The site on this ribbon-helix-helix domain-containing protein from Alphaproteobacteria posed a mixed chemical problem: a binder had to cover aromatic and aliphatic side chains on helices while accommodating neighbouring acidic and basic groups. The binder was a 113-residue nanobody. All structures, and all effects of edits on binding, were computed rather than measured.

Target sequence: MNFRRDHLLCKNVTINGHRTSLRLEQTFWDAFNEICQREELTVHQLFALIENHRQGSSRTSAVRTFIVNYLRAQVSKNNLHRKGNLSLILSEKFSGAGRDGVRDAEG

Starting nanobody: QVQLQESGGGLVQPGGSLRLSCAASGTSGRNRAMGWYRQAPGKERELVASITGFDLIFYAESVEGRFTISRDNVKNTLYLQMNSLKPEDTAMYYCRDFATDSWGQGTQVTVSS

Predicted starting complex, target first:
Amino acid sequence: MNFRRDHLLCKNVTINGHRTSLRLEQTFWDAFNEICQREELTVHQLFALIENHRQGSSRTSAVRTFIVNYLRAQVSKNNLHRKGNLSLILSEKFSGAGRDGVRDAEG
Amino acid sequence: QVQLQESGGGLVQPGGSLRLSCAASGTSGRNRAMGWYRQAPGKERELVASITGFDLIFYAESVEGRFTISRDNVKNTLYLQMNSLKPEDTAMYYCRDFATDSWGQGTQVTVSS
Repeated sequence: MNFRRDHLLCKNVTINGHRTSLRLEQTFWDAFNEICQREELTVHQLFALIENHRQGSSRTSAVRTFIVNYLRAQVSKNNLHRKGNLSLILSEKFSGAGRDGVRDAEG
Repeated sequence: QVQLQESGGGLVQPGGSLRLSCAASGTSGRNRAMGWYRQAPGKERELVASITGFDLIFYAESVEGRFTISRDNVKNTLYLQMNSLKPEDTAMYYCRDFATDSWGQGTQVTVSS
């Protein structure tokens, strides 16, 4: 199934009391809103948080970077890249005998 | 509504350490975006460190490598470990919950010889 979420959508937002507009691809707006729901923040509150850490980049670049870093932090916290599981798989392969039961779980 | 109470401030010599605590109450018990700010006399309040869900962490350049933000979601407490303190770290330190825009009353940190 092929999903196209790359069209730009302009939204008016308020950041720290200043009205502005922001253009992001739909897939970034979807991720941004998911982060808002997860953090229990309004759109403008999350923008304010991002603005507090913006240094020299454009606002659009800062928002996209934040979204990517947030999702990467989520992946890291959920331990989807567990080296322990990969190490166990490689150990079974090197023993010259197949072993099953390697799992990627860590709580 | 969220209520925030900071503690752990005090007087310390340069190079010393302090750990600030911010006890939060009235939250749903979920991870949430929180941060530490400071305000030195005659200066604007500035962000020192913040943390979001999944522990995405940000530091001001002036404190990176010296300060560590962390939290205990069971105790609903936010921490700021401050090492290698300098006189320019002297300020009132405030805890903030971003969702409710709630601030604590602050805790004074004074670094002097």

Residues were numbered sequentially along each chain, not by an antibody scheme. In the starting model, binder CDR2 residues Phe54, Leu56 and Phe58 covered a helical surface including target His53, Phe66 and Tyr70. Binder Arg30 and Asp55 formed salt bridges with target Glu40 and Lys77, respectively, and binder Phe98 rested on target Leu49.

When Ala99Arg was put into the binder, predicted affinity for the target rose. The CDR3 alanine had simply lain against target Glu40. Arginine kept that contact and added a salt bridge to the same loop residue, along with a backbone hydrogen bond to target Gln45. Pairing a long cationic side chain with the carboxylate probably explained the gain, and the edit was carried forward.

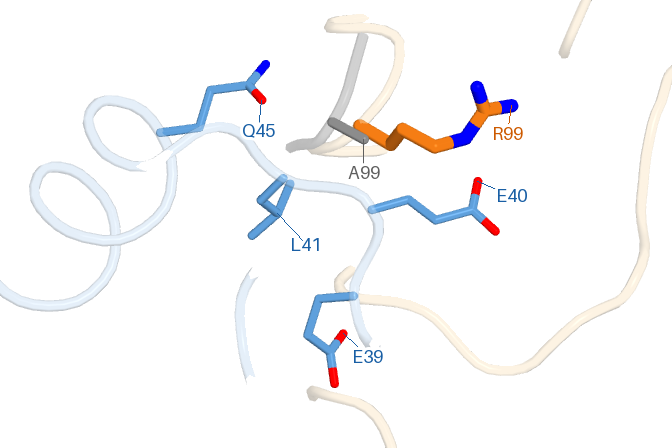
Ala99Arg near target Glu40 and Gln45, with the old side chain in gray, the new one in orange and target residues in blue. In every panel, a dashed line is a polar contact in that particular model; a bond that most other predictions lack is treated as absent in the text.

Had Phe54Ser+Asp55Gly+Leu56Phe gone ahead, predicted binding would have fallen far below that of the best design so far. These CDR2 residues had covered target Phe66, Tyr70 and their neighbours and paired with target Lys77. The mutant could not be placed reliably, so the loss of a ring and a charge was only a plausible cause.

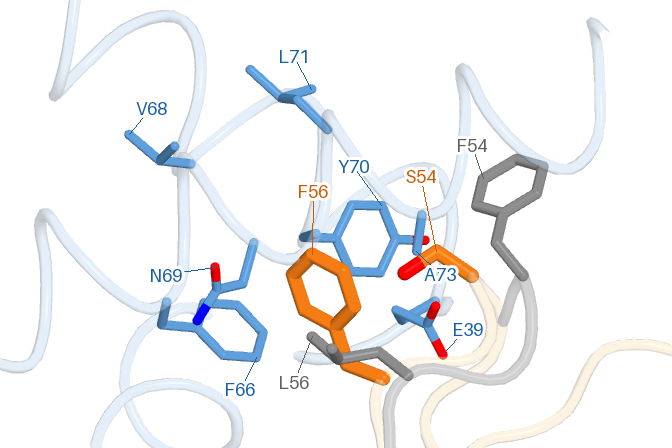
Phe54Ser and Leu56Phe, overlaid on the earlier pose, near target Glu39, Phe66 and Tyr70.

For Asn31Trp+Ser50Tyr+Phe54Lys, the computed verdict on binding was strongly unfavorable. Binder Asn31 in CDR1 had only grazed target Arg38, while binder Ser50 in CDR2 had hydrogen-bonded to target His53. No dependable complex emerged. The larger rings may have crowded the interface, and the lysine may have been repelled by target Arg38 and Lys77.

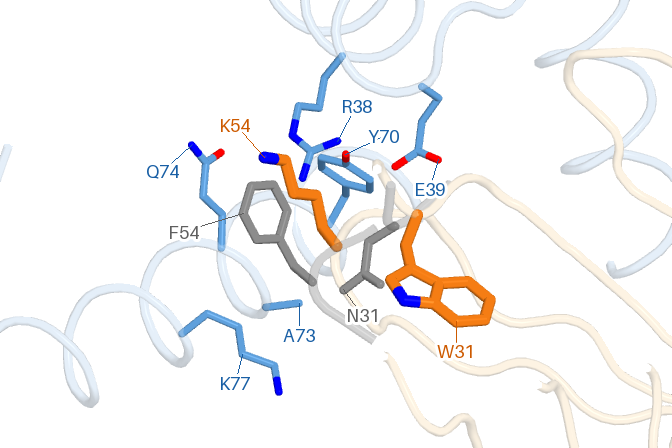
Phe54Lys and Asn31Trp, overlaid on the earlier pose, near target Arg38, Tyr70 and Lys77.

Evaluation of Ser50Asn+Gly53Leu+Phe54Tyr predicted much poorer binding. Binder Gly53 had made a backbone hydrogen bond to target Glu39, and a leucine so close to the target might have distorted CDR2. The mutant's position was too uncertain to reveal new contacts, and no single edit could be blamed.

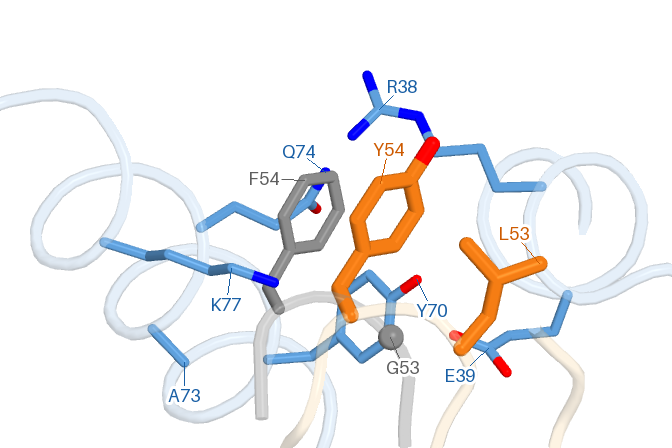
Phe54Tyr and Gly53Leu beside target Arg38, Glu39 and Tyr70.

With Asp55Glu+Leu56Phe+Phe58Leu, modelled affinity stayed about where it was. Binder Phe56 extended the leucine's contacts to target Ala73, and binder Leu58 still lay against target His53 and Phe66. The new glutamate touched target Lys77 but no longer formed a salt bridge. Added packing may have offset the lost ion pair, and the mutant was not retained.

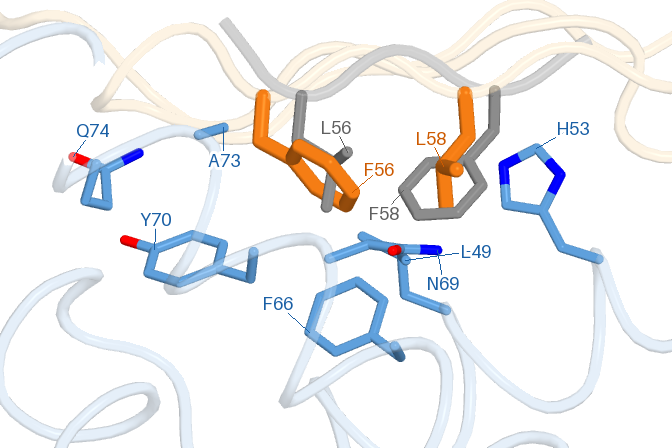
Leu56Phe and Phe58Leu with target His53, Phe66, Tyr70 and Ala73.

Carrying Asp55Gly alone, the binder formed a predicted interaction far weaker than that of the best design so far. Aspartate had both touched and ion-paired with target Lys77, whereas glycine made no lasting contact. This isolated edit suggested that an acidic side chain mattered here, although glycine may also have loosened CDR2.

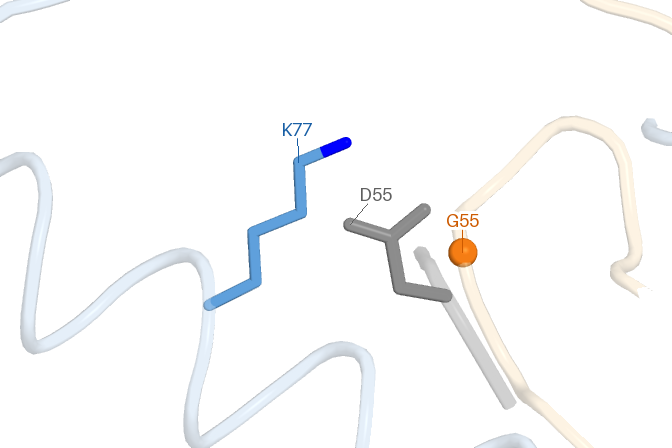
Asp55Gly beside target Lys77.

When Ala33Val+Phe54Ser was introduced, predicted affinity fell sharply. In CDR1, valine replaced a backbone hydrogen bond to target Glu39 with packing against target Glu39 and Leu41. The serine hydrogen-bonded to target Glu39 and Tyr70 but gave up the ring's contacts with target Arg38, Ala73, Gln74 and Lys77. The new hydrogen bonds apparently did not make up for the losses.

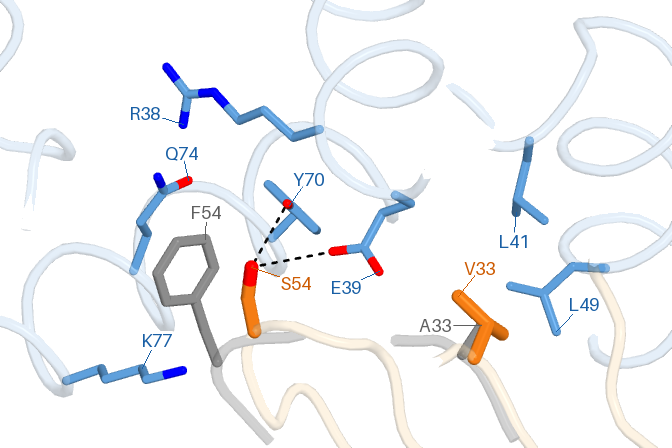
Phe54Ser and Ala33Val with target Glu39, Leu41 and Tyr70.

Adopting Arg30Ser+Ser50Pro+Phe54Trp would have given a much weaker predicted binder than the best design so far. The serine in CDR1 lost the salt bridge to target Glu40, and the proline traded a hydrogen bond to target His53 for contact with target Leu49. Tryptophan hydrogen-bonded to target Tyr70 and reached target Asn78. The two lost polar interactions offered a likely explanation, though neither was tested alone.

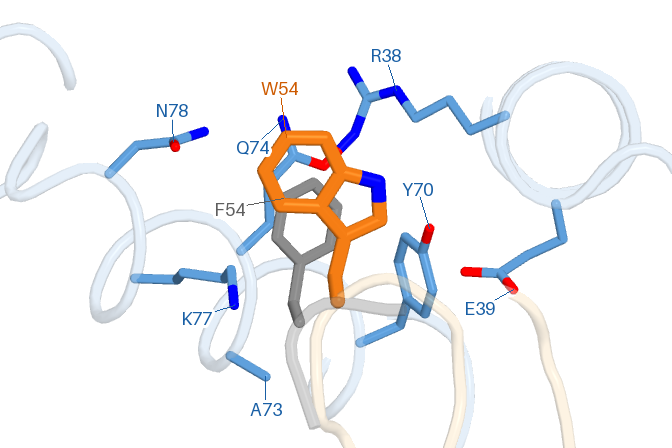
Phe54Trp among target Tyr70, Gln74, Lys77 and Asn78.

For Leu56Phe+Phe58Met, the computed verdict was favorable. Binder Phe56 again added target Ala73 to its contacts with target Phe66, Asn69 and Tyr70. Methionine preserved the packing against target His53 and Phe66 and also reached target Leu49, while binder Thr52 gained a hydrogen bond to target Glu39. A ring paired with a flexible nonpolar chain seemed to fit this surface well, although some contacts were lost, including a salt bridge from binder Arg32 to target Glu40. Both edits were carried forward.

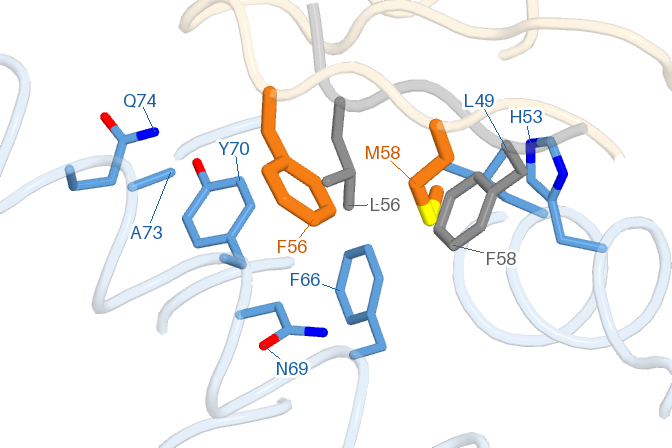
Leu56Phe and Phe58Met with target Leu49, His53, Phe66 and Ala73.

Evaluation of Ala33Leu+Phe54Tyr+Phe56Ala predicted poorer binding. Binder residue 33 shifted from target Leu41 to Leu49, and the tyrosine hydrogen-bonded to target Arg38. Alanine at binder position 56 touched only target Tyr70, relinquishing target Phe66, Asn69 and Ala73. Reduced coverage of that helix probably contributed to the decline.

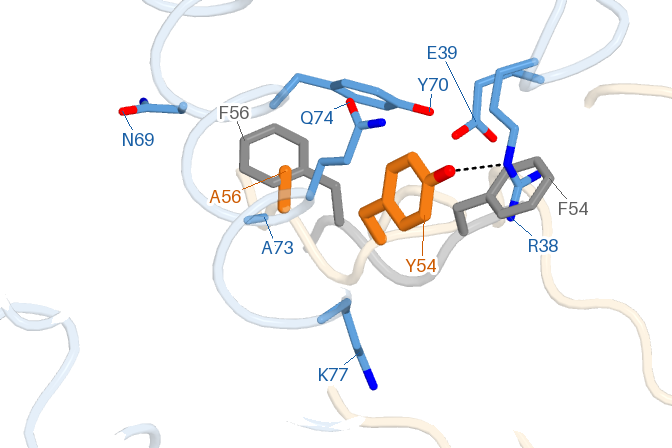
Phe54Tyr and Phe56Ala near target Arg38, Asn69, Tyr70 and Ala73.

With Phe54Tyr+Asp55Glu+Met58Leu, modelled affinity fell. Tyrosine reproduced the phenylalanine's contacts, but glutamate scarcely reached target Lys77, and leucine lacked the methionine's contact with target Leu49. As in the earlier glutamate mutant, keeping the charge at binder position 55 did not keep the salt bridge, which suggested that side-chain length mattered too.

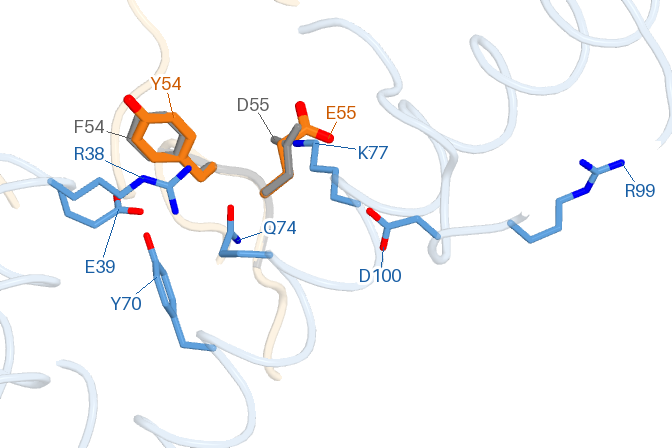
Phe54Tyr and Asp55Glu near target Arg38, Glu39, Gln74 and Lys77.

Carrying Ala33Val+Gly53Ala+Phe54Glu, the binder was predicted to hold the target more strongly than the best design so far did. Valine maintained the contact with target Leu41, and alanine preserved the backbone hydrogen bond to target Glu39. Glutamate gave up the ring's contact with target Arg38 but formed a salt bridge and a backbone hydrogen bond with target Lys77. Elsewhere, binder framework residue Tyr37 met target Asn52, and binder Arg99 bonded to the backbone of target Glu39. The new charge pair might explain the contrast with Ala33Val+Phe54Ser, but its contribution was not isolated. All three edits were carried forward.

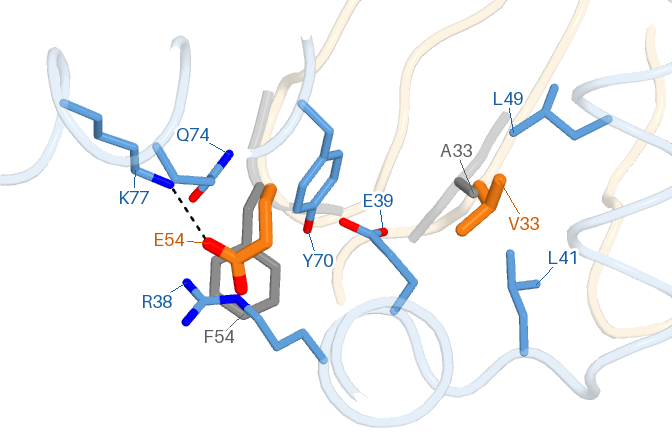
Phe54Glu and Ala33Val with target Glu39, Leu41 and Lys77.

When Glu54Ser+Phe56Tyr+Phe98Trp was put into the binder, predicted affinity dropped steeply. Tyrosine and tryptophan kept their predecessors' contacts, and the latter, in CDR3, added target Ala48. Serine hydrogen-bonded to target Glu39 and Tyr70 but lost the link to target Lys77. That was the most visible loss, although the altered rings may have carried costs of their own.

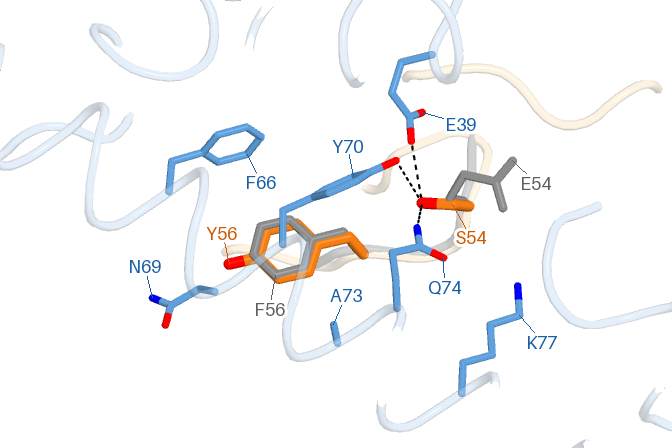
Glu54Ser and Phe56Tyr near target Glu39, Phe66, Tyr70 and Lys77.

Had Thr52Asp+Phe98Trp gone ahead, the result would have been a far poorer predicted binder than the best design so far. Binder Thr52 in CDR2 had hydrogen-bonded to target Glu39, and binder Phe98 had rested on target Leu49. The mutant had no trustworthy placement. Repulsion between the new aspartate and target Glu39 was plausible, but the tryptophan, shared with the preceding mutant, could not be excluded.

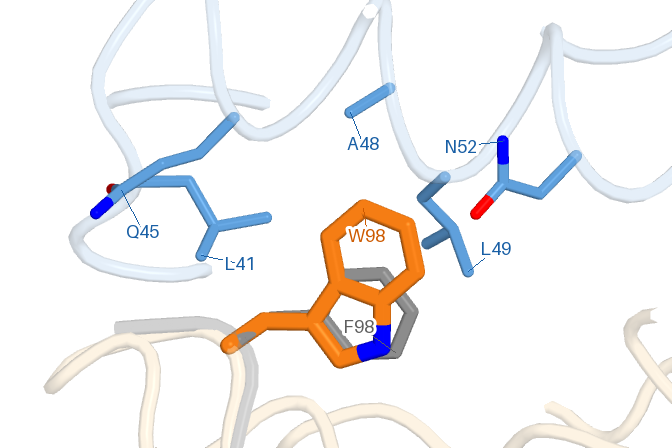
Phe98Trp, overlaid on the earlier pose, near target Gln45, Ala48 and Leu49.

For Gly29Ile, the computed verdict on binding was unfavorable. Neither residue at this CDR1 position touched the target consistently, so direct contacts did not explain the result. However, neighbouring binder Arg30 lost its salt bridge to target Glu40, and binder Arg99 lost its bond to the backbone of target Glu39. Glycine may have permitted a loop shape that the branched isoleucine disfavored.

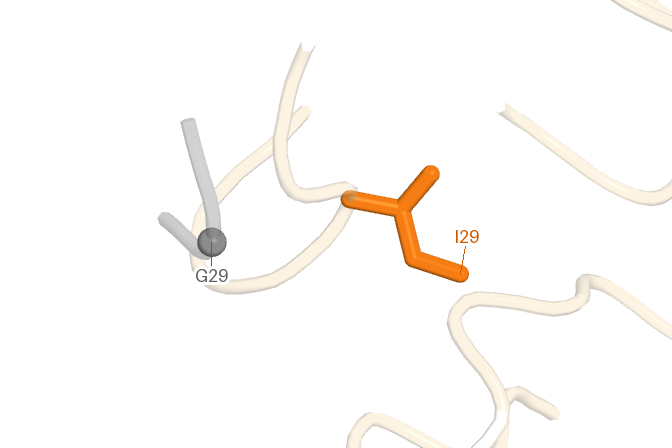
Gly29Ile, with the earlier binder overlaid on the new pose and no target residue near enough to draw.

Evaluation of Tyr59Phe+Arg96Ser+Phe98Asp predicted much poorer binding. Binder residue 59 in CDR2 only brushed target His53 before and after, and binder residue 96 in CDR3 lost a marginal contact with target Asn52. Aspartate kept the backbone hydrogen bond to target Gln45 but no longer covered target Leu49. Replacing a ring with a charge beside that nonpolar residue was the likeliest cause.

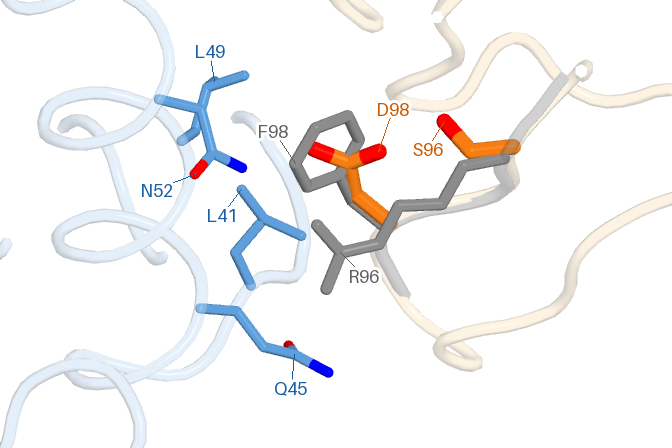
Phe98Asp and Arg96Ser near target Gln45, Leu49 and Asn52.

The best design overall carried Ala33Val+Gly53Ala+Phe54Glu+Leu56Phe+Phe58Met+Ala99Arg. It was predicted to bind far better than the starting nanobody, and its interface was modelled with confidence.

Final nanobody: QVQLQESGGGLVQPGGSLRLSCAASGTSGRNRVMGWYRQAPGKERELVASITAEDFIMYAESVEGRFTISRDNVKNTLYLQMNSLKPEDTAMYYCRDFRTDSWGQGTQVTVSS

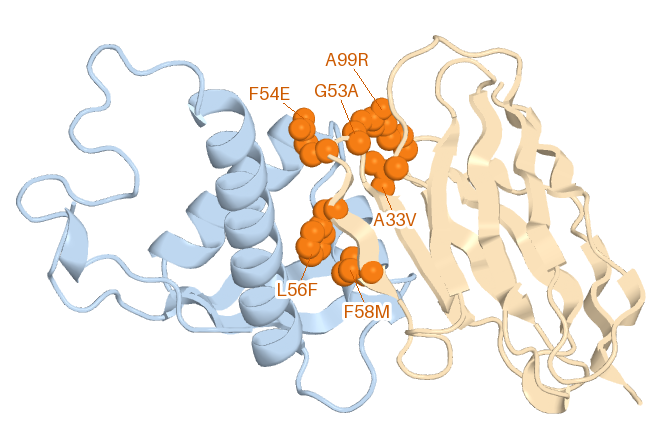
The final complex, with the target in pale blue, the binder in pale orange and side chains that differ from the start as orange spheres.

The predictions favored a binder that covered the target's nonpolar helical surface and matched the charges around it. Arginines at binder positions 30 and 99 engaged target Glu40, while acidic CDR2 residues suited target Lys77, with glutamate at binder position 54 and aspartate retained at 55. The packing came from binder Phe56 against target Phe66, Tyr70 and Ala73, flexible binder Met58 across target Leu49, His53 and Phe66, and binder Phe98 on target Leu49. The small binder residues Ser50, Thr52 and Ala53 supplied side-chain or backbone hydrogen bonds to target His53 and Glu39.

Single edits argued against glycine at binder position 55 and isoleucine at 29. Combined edits, with less certainty about the cause, argued against serine or lysine at binder position 54, alanine at 56, aspartate at 52, aspartate or tryptophan at 98, and replacement of binder Ser50.